Mutations in a minibinder against a Globicatella AIG2-like protein

The target was the gamma-glutamylcyclotransferase AIG2-like domain-containing protein from Globicatella.

Target sequence: MSKIYLAYGSNMCVEQMAHRCPEAKLLEVTVLPGFRLAFTGAPNRSYATIQKDDTRQVPVLLWEISQSDEASLDRYEDYPNFYEKAEIELNGQVVMYYYMVEQYGLGLPSDEYYNIIAAAYDKFDFDKTILETALKESQNVIKS

Starting binder sequence: MLSEERRERLSRLALRVLRRYKRRHPDFDIDFLKSMTIEEFDEFIEQLVLYAERNGMFDDDDIDDEEFDKNFRRFLKVMLRPGPPQ

Modelled complex:
Amino acid sequence: MSKIYLAYGSNMCVEQMAHRCPEAKLLEVTVLPGFRLAFTGAPNRSYATIQKDDTRQVPVLLWEISQSDEASLDRYEDYPNFYEKAEIELNGQVVMYYYMVEQYGLGLPSDEYYNIIAAAYDKFDFDKTILETALKESQNVIKS
Amino acid sequence: MLSEERRERLSRLALRVLRRYKRRHPDFDIDFLKSMTIEEFDEFIEQLVLYAERNGMFDDDDIDDEEFDKNFRRFLKVMLRPGPPQ
């Protein structure tokens, strides 16, 4: 049974997604309203998550994934230990996304990880201020 | 890579956190540190000290043992996870 997977991080890189999920098909390029993008984790080892915020939105891709694709993603996300799953209705469709369970606090992503996401923002002509705001909010907390 | 002096200073601080956890969890094994490269070790102790400062883990008045353990386990989850996620 296939699912619709909502990606907001490095799985917006088509090449990476093709390696992780060989049966995945890109269905839609859209936004998820009511959430904000954040980088949380250790101070200098943080990763993308989304958090509820009625004033913001997050650019996303919707992927159709197979059961084997989902099993592969679960391994990459370290589900359910590091990321959990949730389902939400978006544009009349039920979509699944991963979110970070623990409230780590804001921290910096590695340059390599961030640049993968930034390249996807360029490729899909997303609003870069959303990504830049998430990074700046982490920078303001870490400051060193 | 950290200077030797900075590594020593940060190691002492990191050790305070590790010892507080190990007192209540004697089966906790810190041998995973021995398998690290020096770059991995330097990152681990830097991150642990910063994280502990941010979460009040050096001051017994700021955090009780249960919350300390929760924060320490969270830290390990992010630092010891395989590969980059989404």

All structures and changes in binding described here were computed, not measured, and reflect how a structure prediction model rated each variant's interface.

1. The first candidate combined the binder mutations R54K and P85H, and it ranked worse than the starting design. R54, in helix 3, had rested against target P43 and I142. P85, in the C-terminal loop, had packed against target Y47 and Y83 while its backbone hydrogen-bonded to target S10. The mutant could not be placed reliably, so its contacts were unknown and neither mutation could be singled out. The starting design remained the template, the best design so far and the base for the next candidate.

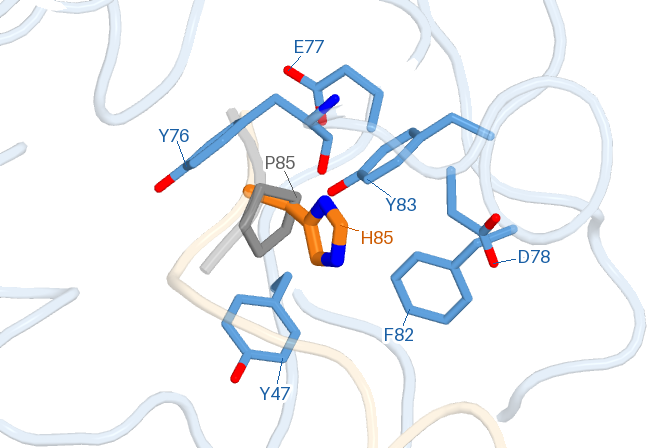
Binder P85H near target Y47, F82 and Y83, with the old side chain in gray, the new one in orange and target residues in blue. These views use one predicted model apiece and draw its polar contacts as dashes; the description keeps to bonds found in a majority of the models.

2. Q47E, in binder helix 3, ranked better than the template. The glutamine had lain against target N44 and hydrogen-bonded to its backbone. Glutamate, which is nearly the same shape, kept both interactions and added a hydrogen bond to the N44 side chain. A carboxylate readily accepts hydrogen bonds from an amide, which may have helped here without meaning that the position required a charge. E47 was carried forward.

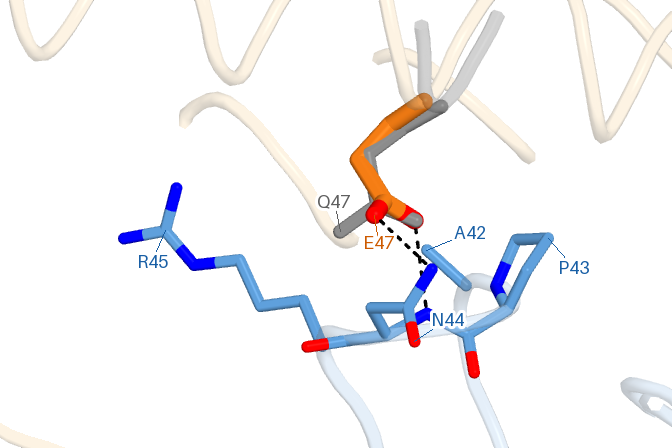
Binder Q47E beside target A42, P43, N44 and R45.

3. With L50V, also in binder helix 3, the ranking was worse. Both leucine and valine packed against target P43, so the contacts alone did not explain the drop. Valine is shorter and less favorable in a helix, and it may have covered the proline ring less well. The template kept L50.

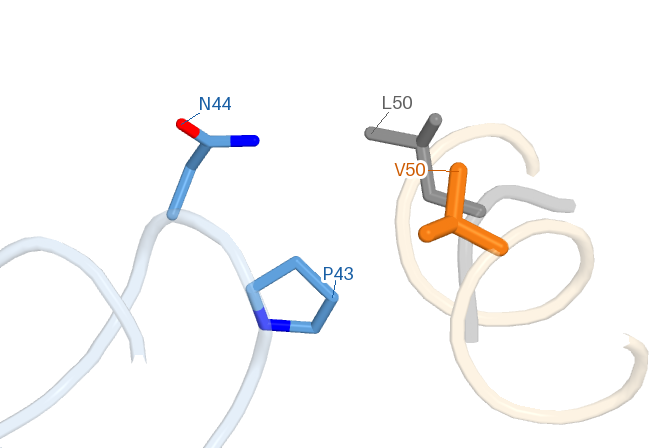
Binder L50V next to target P43 and N44.

4. Pairing R74Y in binder helix 4 with P85T in the terminal loop gave a candidate that ranked far worse. R74 had formed a salt bridge with target E102, packed against E102 and Y104, and hydrogen-bonded to Y104 through its backbone. P85 had sat against target Y47 and Y113. The prediction settled on no dependable arrangement for the mutant. Losing proline's rigidity may have loosened the loop, but the tyrosine could also have been responsible, and neither mutation was kept.

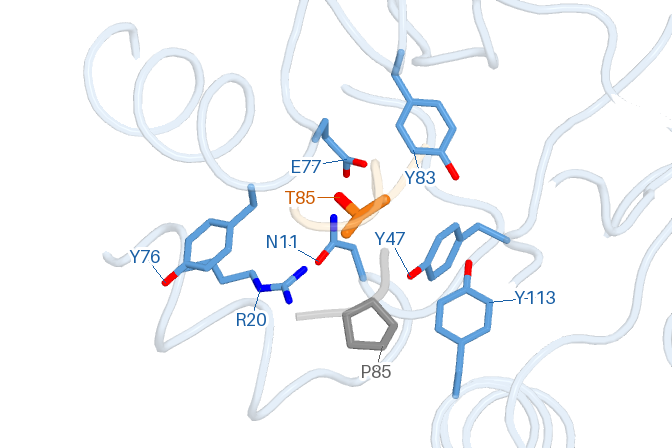
Binder P85T, laid onto the earlier design's pose, near target Y47, Y83 and Y113.

5. K77Q, in binder helix 4, ranked worse. The lysine had touched target N81 and made a salt bridge with target E102. Neutral glutamine cannot form that ion pair, which offers a plausible reason, although the mutant's position was too uncertain to show what it did instead. K77 stayed.

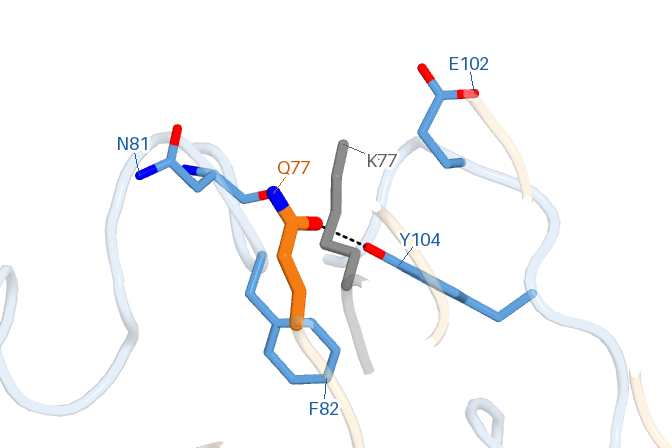
Binder K77Q among target N81, F82, E102 and Y104.

6. P82N, in the binder's terminal loop, left the ranking essentially unchanged. The proline had only grazed target D78, and the asparagine found no consistent partner. Elsewhere, binder Y51 lost its contact with target P43 at no evident net cost. Position 82 seemed to contribute little to the interface, and the template stayed as it was.

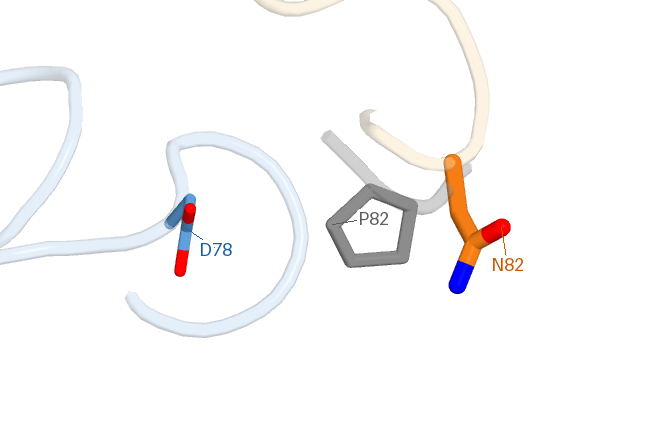
Binder P82N with target D78.

7. The candidate carrying R74E in binder helix 4 ranked far worse. The arginine had lain against target E102 and Y104, pairing its positive charge with E102. No trustworthy pose emerged for the mutant, but in the old arrangement its glutamate would have faced another glutamate. Repulsion between like charges was therefore a reasonable inference, and the mutation was discarded.

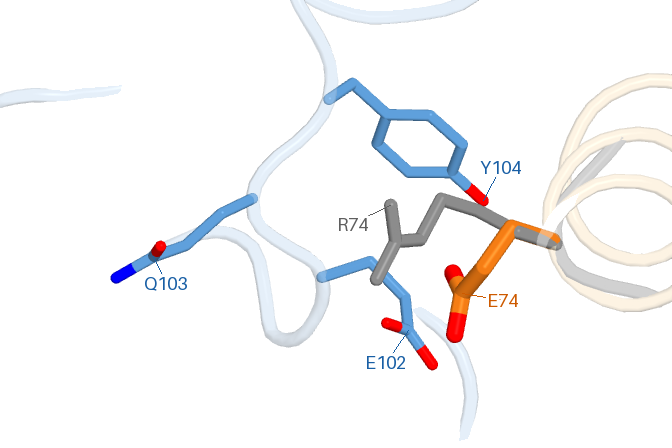
Binder R74E, laid onto the earlier design's pose, beside target E102, Q103 and Y104.

8. R54S in binder helix 3 and R81F in the terminal loop together ranked better. Serine gave up the contact that R54 had made with target P43. R81 had packed against target Y47 and F82 and hydrogen-bonded to the backbone of target Y76. Phenylalanine lost that bond but nestled among target Y47, E77, D78, F82 and Y83. Binder K77 also gained packing against target F82 and E102, while binder M79 lost a backbone hydrogen bond to target R45. A ring probably suited this aromatic patch, though the pairing left the credit undecided. Both mutations entered the template.

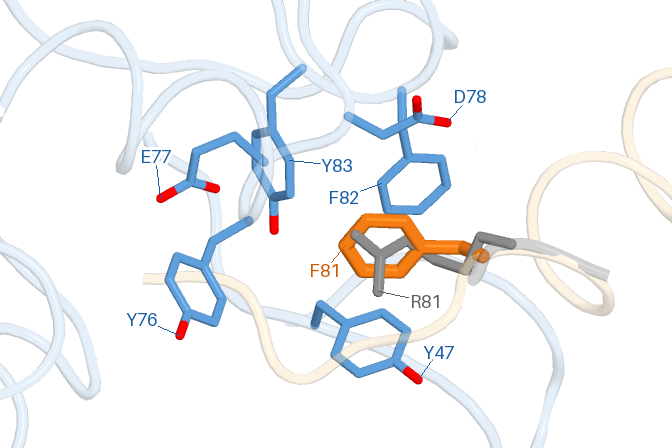
Binder R81F among target Y47, E77, D78, F82 and Y83.

9. L50R, in binder helix 3, ranked far worse. Where leucine had packed against target P43, arginine merely brushed target P43, N44, I142 and S144. Binder Y51 also came away from P43, and binder F81 from target E77. A long, charged side chain seemed a poor cover for the nonpolar proline ring, and L50 was retained.

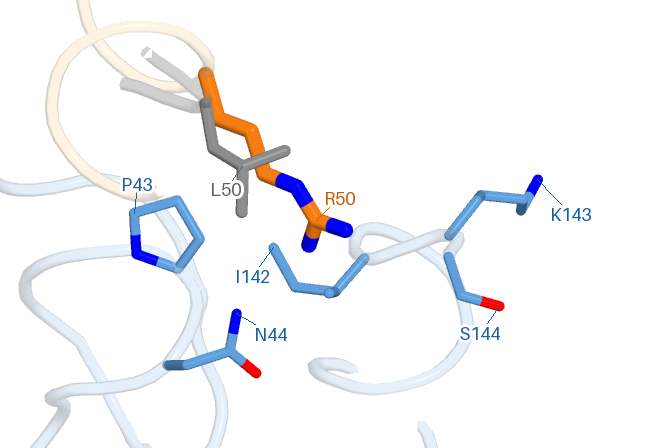
Binder L50R near target P43, N44, I142 and S144.

10. Next came L50D in binder helix 3 with Q86L at the C-terminus, and the pair ranked far worse. L50 had covered target P43. Q86 had packed against target Y8 and E77, with side-chain hydrogen bonds to target Y8 and the Y98 backbone, and backbone hydrogen bonds to target S10, E77 and Y113. The mutant had no reliable placement. A charge beside the proline or a bulky hydrophobe at the terminus could each have done harm, and both were dropped.

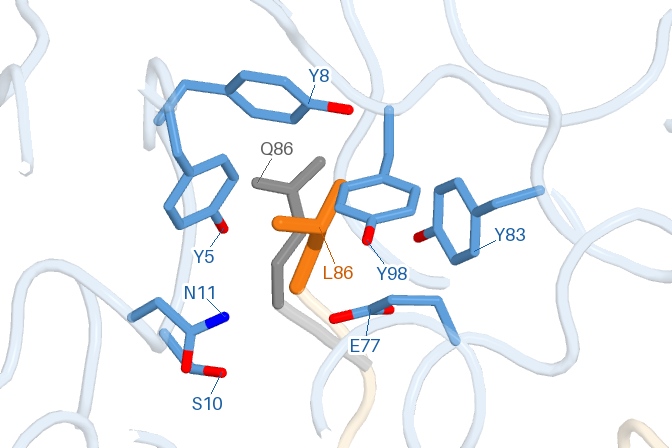
Binder Q86L among target Y8, S10, E77 and Y98.

11. A candidate with L50H in binder helix 3 and G83S in the terminal loop ranked far worse. Histidine lost leucine's hold on target P43. Serine hydrogen-bonded to target R20 and packed against target Y76, whereas glycine had only skimmed target Y47. The whole binder shifted: its L2, R7 and I38 met target Q103, G105 and R75, respectively, and its E47 let go of target N44. The new contacts apparently did not make up for those lost along helix 3, whichever mutation drove the shift. The template was unchanged.

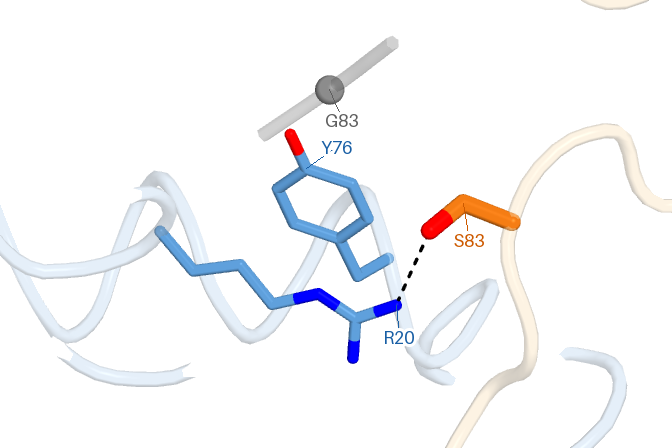
Binder G83S with target R20 and Y76, the old binder laid onto the new pose.

12. E47K in binder helix 3, combined with Q86M at the C-terminus, ranked far worse. E47 had hydrogen-bonded to target N44, and the Q86 side chain to target Y8 and the Y98 backbone. Lysine's side chain cannot accept hydrogen bonds, and methionine's is long and largely nonpolar, so either might have disrupted its site. The predicted complex was too uncertain to tell, and neither mutation went forward.

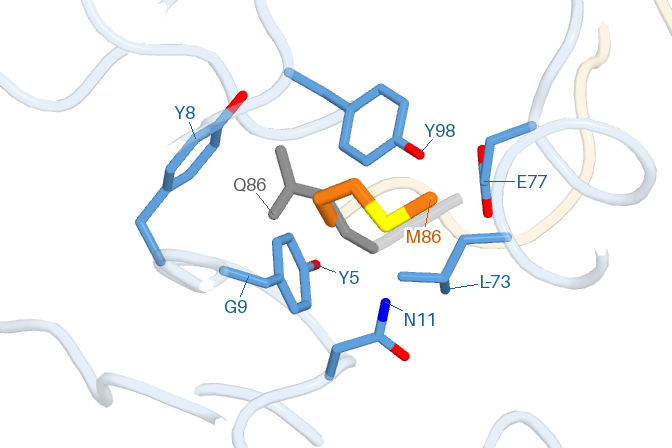
Binder Q86M near target Y5, Y8, E77 and Y98.

13. With E47N alone, in binder helix 3, the candidate ranked far better. Asparagine gave up glutamate's hydrogen bond to the side chain of target N44, but it still packed against that residue and bonded to its backbone, and it now touched target A42 too. Being one carbon shorter, it may have fitted more snugly against this target loop, which would make fit more important here than charge. N47 became part of the template.

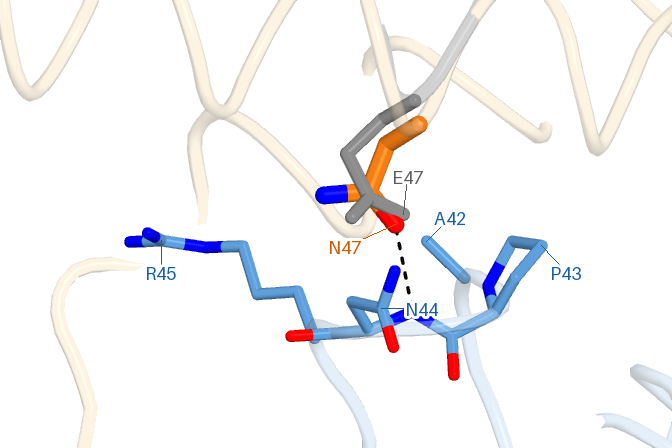
Binder E47N beside target A42, P43, N44 and R45.

14. F41Y and N47Q, both in binder helix 3, ranked far worse as a pair. Neither phenylalanine nor tyrosine at position 41 had a lasting contact with the target. Glutamine kept the interactions with target N44 but lost the packing against target A42, and binder F81 lost a backbone hydrogen bond to target R45. Together with the earlier single mutations at position 47, this pointed to the longer amide, although an effect of F41Y within the binder remained possible. The template kept F41 and N47.

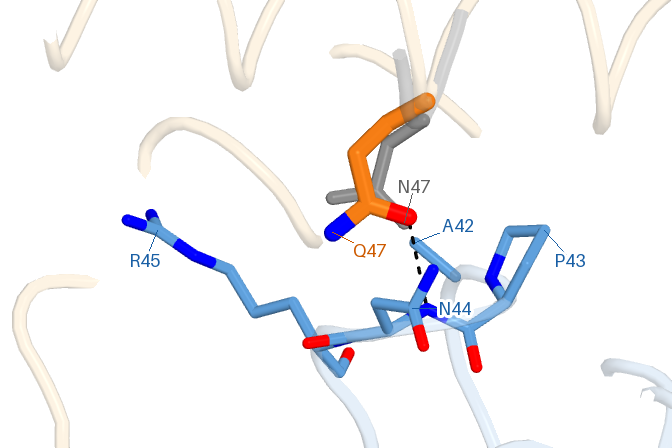
Binder N47Q next to target A42, P43, N44 and R45.

15. Combining R74A in binder helix 4 with Q86A at the C-terminus produced a better ranking. A74 lost the salt bridge to target E102 and a hydrogen bond to the backbone of target Q103, yet it packed against target E102 and Y104 and kept its backbone bond to Y104. At the terminus, glutamine's side-chain bonds to target Y83 and Y113 disappeared. A86 still packed against target Y8 and Y83, and its backbone bonded to target Y5, Y8, G9 and E77. A small residue may have let the main chain settle into this site, but neither mutation was tested alone. Both were adopted.

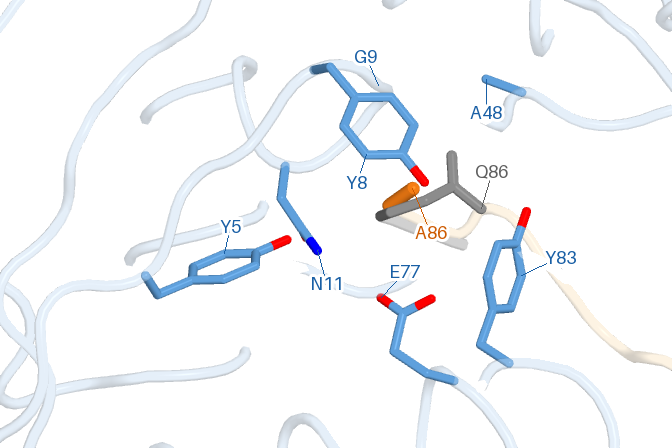
Binder Q86A among target Y5, Y8, G9, E77 and Y83.

16. E43L in binder helix 3 with V78M in helix 4 ranked far worse. Leucine traded the salt bridge with target R45 for packing against target N44. Methionine kept valine's contacts with target G41, A42, Y47, F82 and Y104, reached target M100, and added a backbone hydrogen bond to R45. Binder P85 gained a backbone bond to target R20, but binder Y51 lost target P43, and binder A86 lost its packing against target Y8 and Y83. The missing ion pair, crowding by methionine, or both could have explained the drop. Neither mutation was kept.

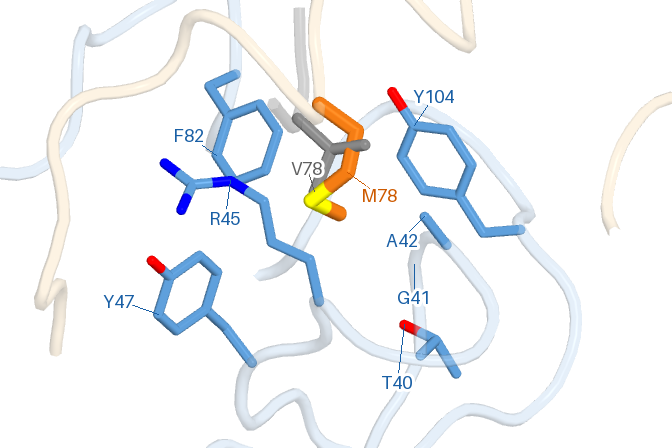
Binder V78M among target G41, A42, Y47, F82 and Y104.

The best design overall was candidate 15, which differed from the start by Q47N, R54S, R74A, R81F and Q86A. It ranked far better than the starting design, and its interface was predicted with confidence.

Final binder sequence: MLSEERRERLSRLALRVLRRYKRRHPDFDIDFLKSMTIEEFDEFIENLVLYAESNGMFDDDDIDDEEFDKNFRAFLKVMLFPGPPA

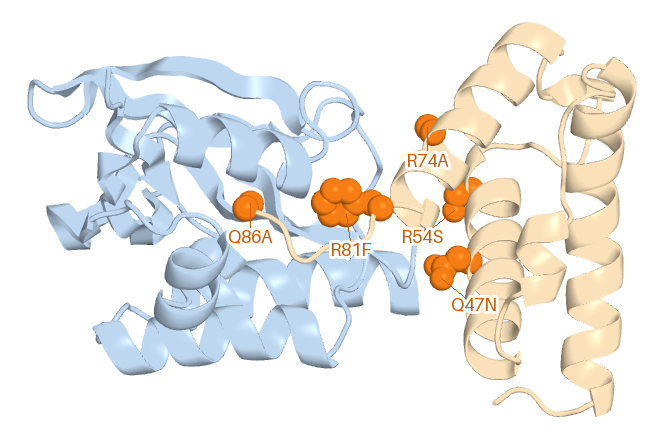
The whole final complex, with the target in pale blue, the binder in pale orange and side chains that differ from the start as orange spheres.

Against the target loop from A42 to R45, the predictions favored a close-fitting helix 3. The clearest preferences were a short amide, asparagine, at binder position 47 and a nonpolar leucine at position 50, which covered target P43 together with binder Y51. The best design also kept the acidic E43 opposite target R45. Against the patch formed by target Y47, F82 and Y104, the favored binder side chains were a compact V78 and an aromatic F81, with lysine preferred over glutamine at 77. The binder's tail lay against target Y8, Y83 and Y113, using two prolines and a small terminal alanine that hydrogen-bonded through their backbones. The evidence for binder positions 43, 78, 81, 85 and 86 came only from paired mutations and was less certain.

The predictions disfavored a shorter or charged replacement for binder L50 and an acid at binder position 74, opposite target E102, although arginine was not required at either 74 or 54. Replacing binder P85, or putting lysine at 47, methionine at 78 or a large hydrophobe at 86, occurred only in pairs that ranked worse, so those choices also looked best avoided.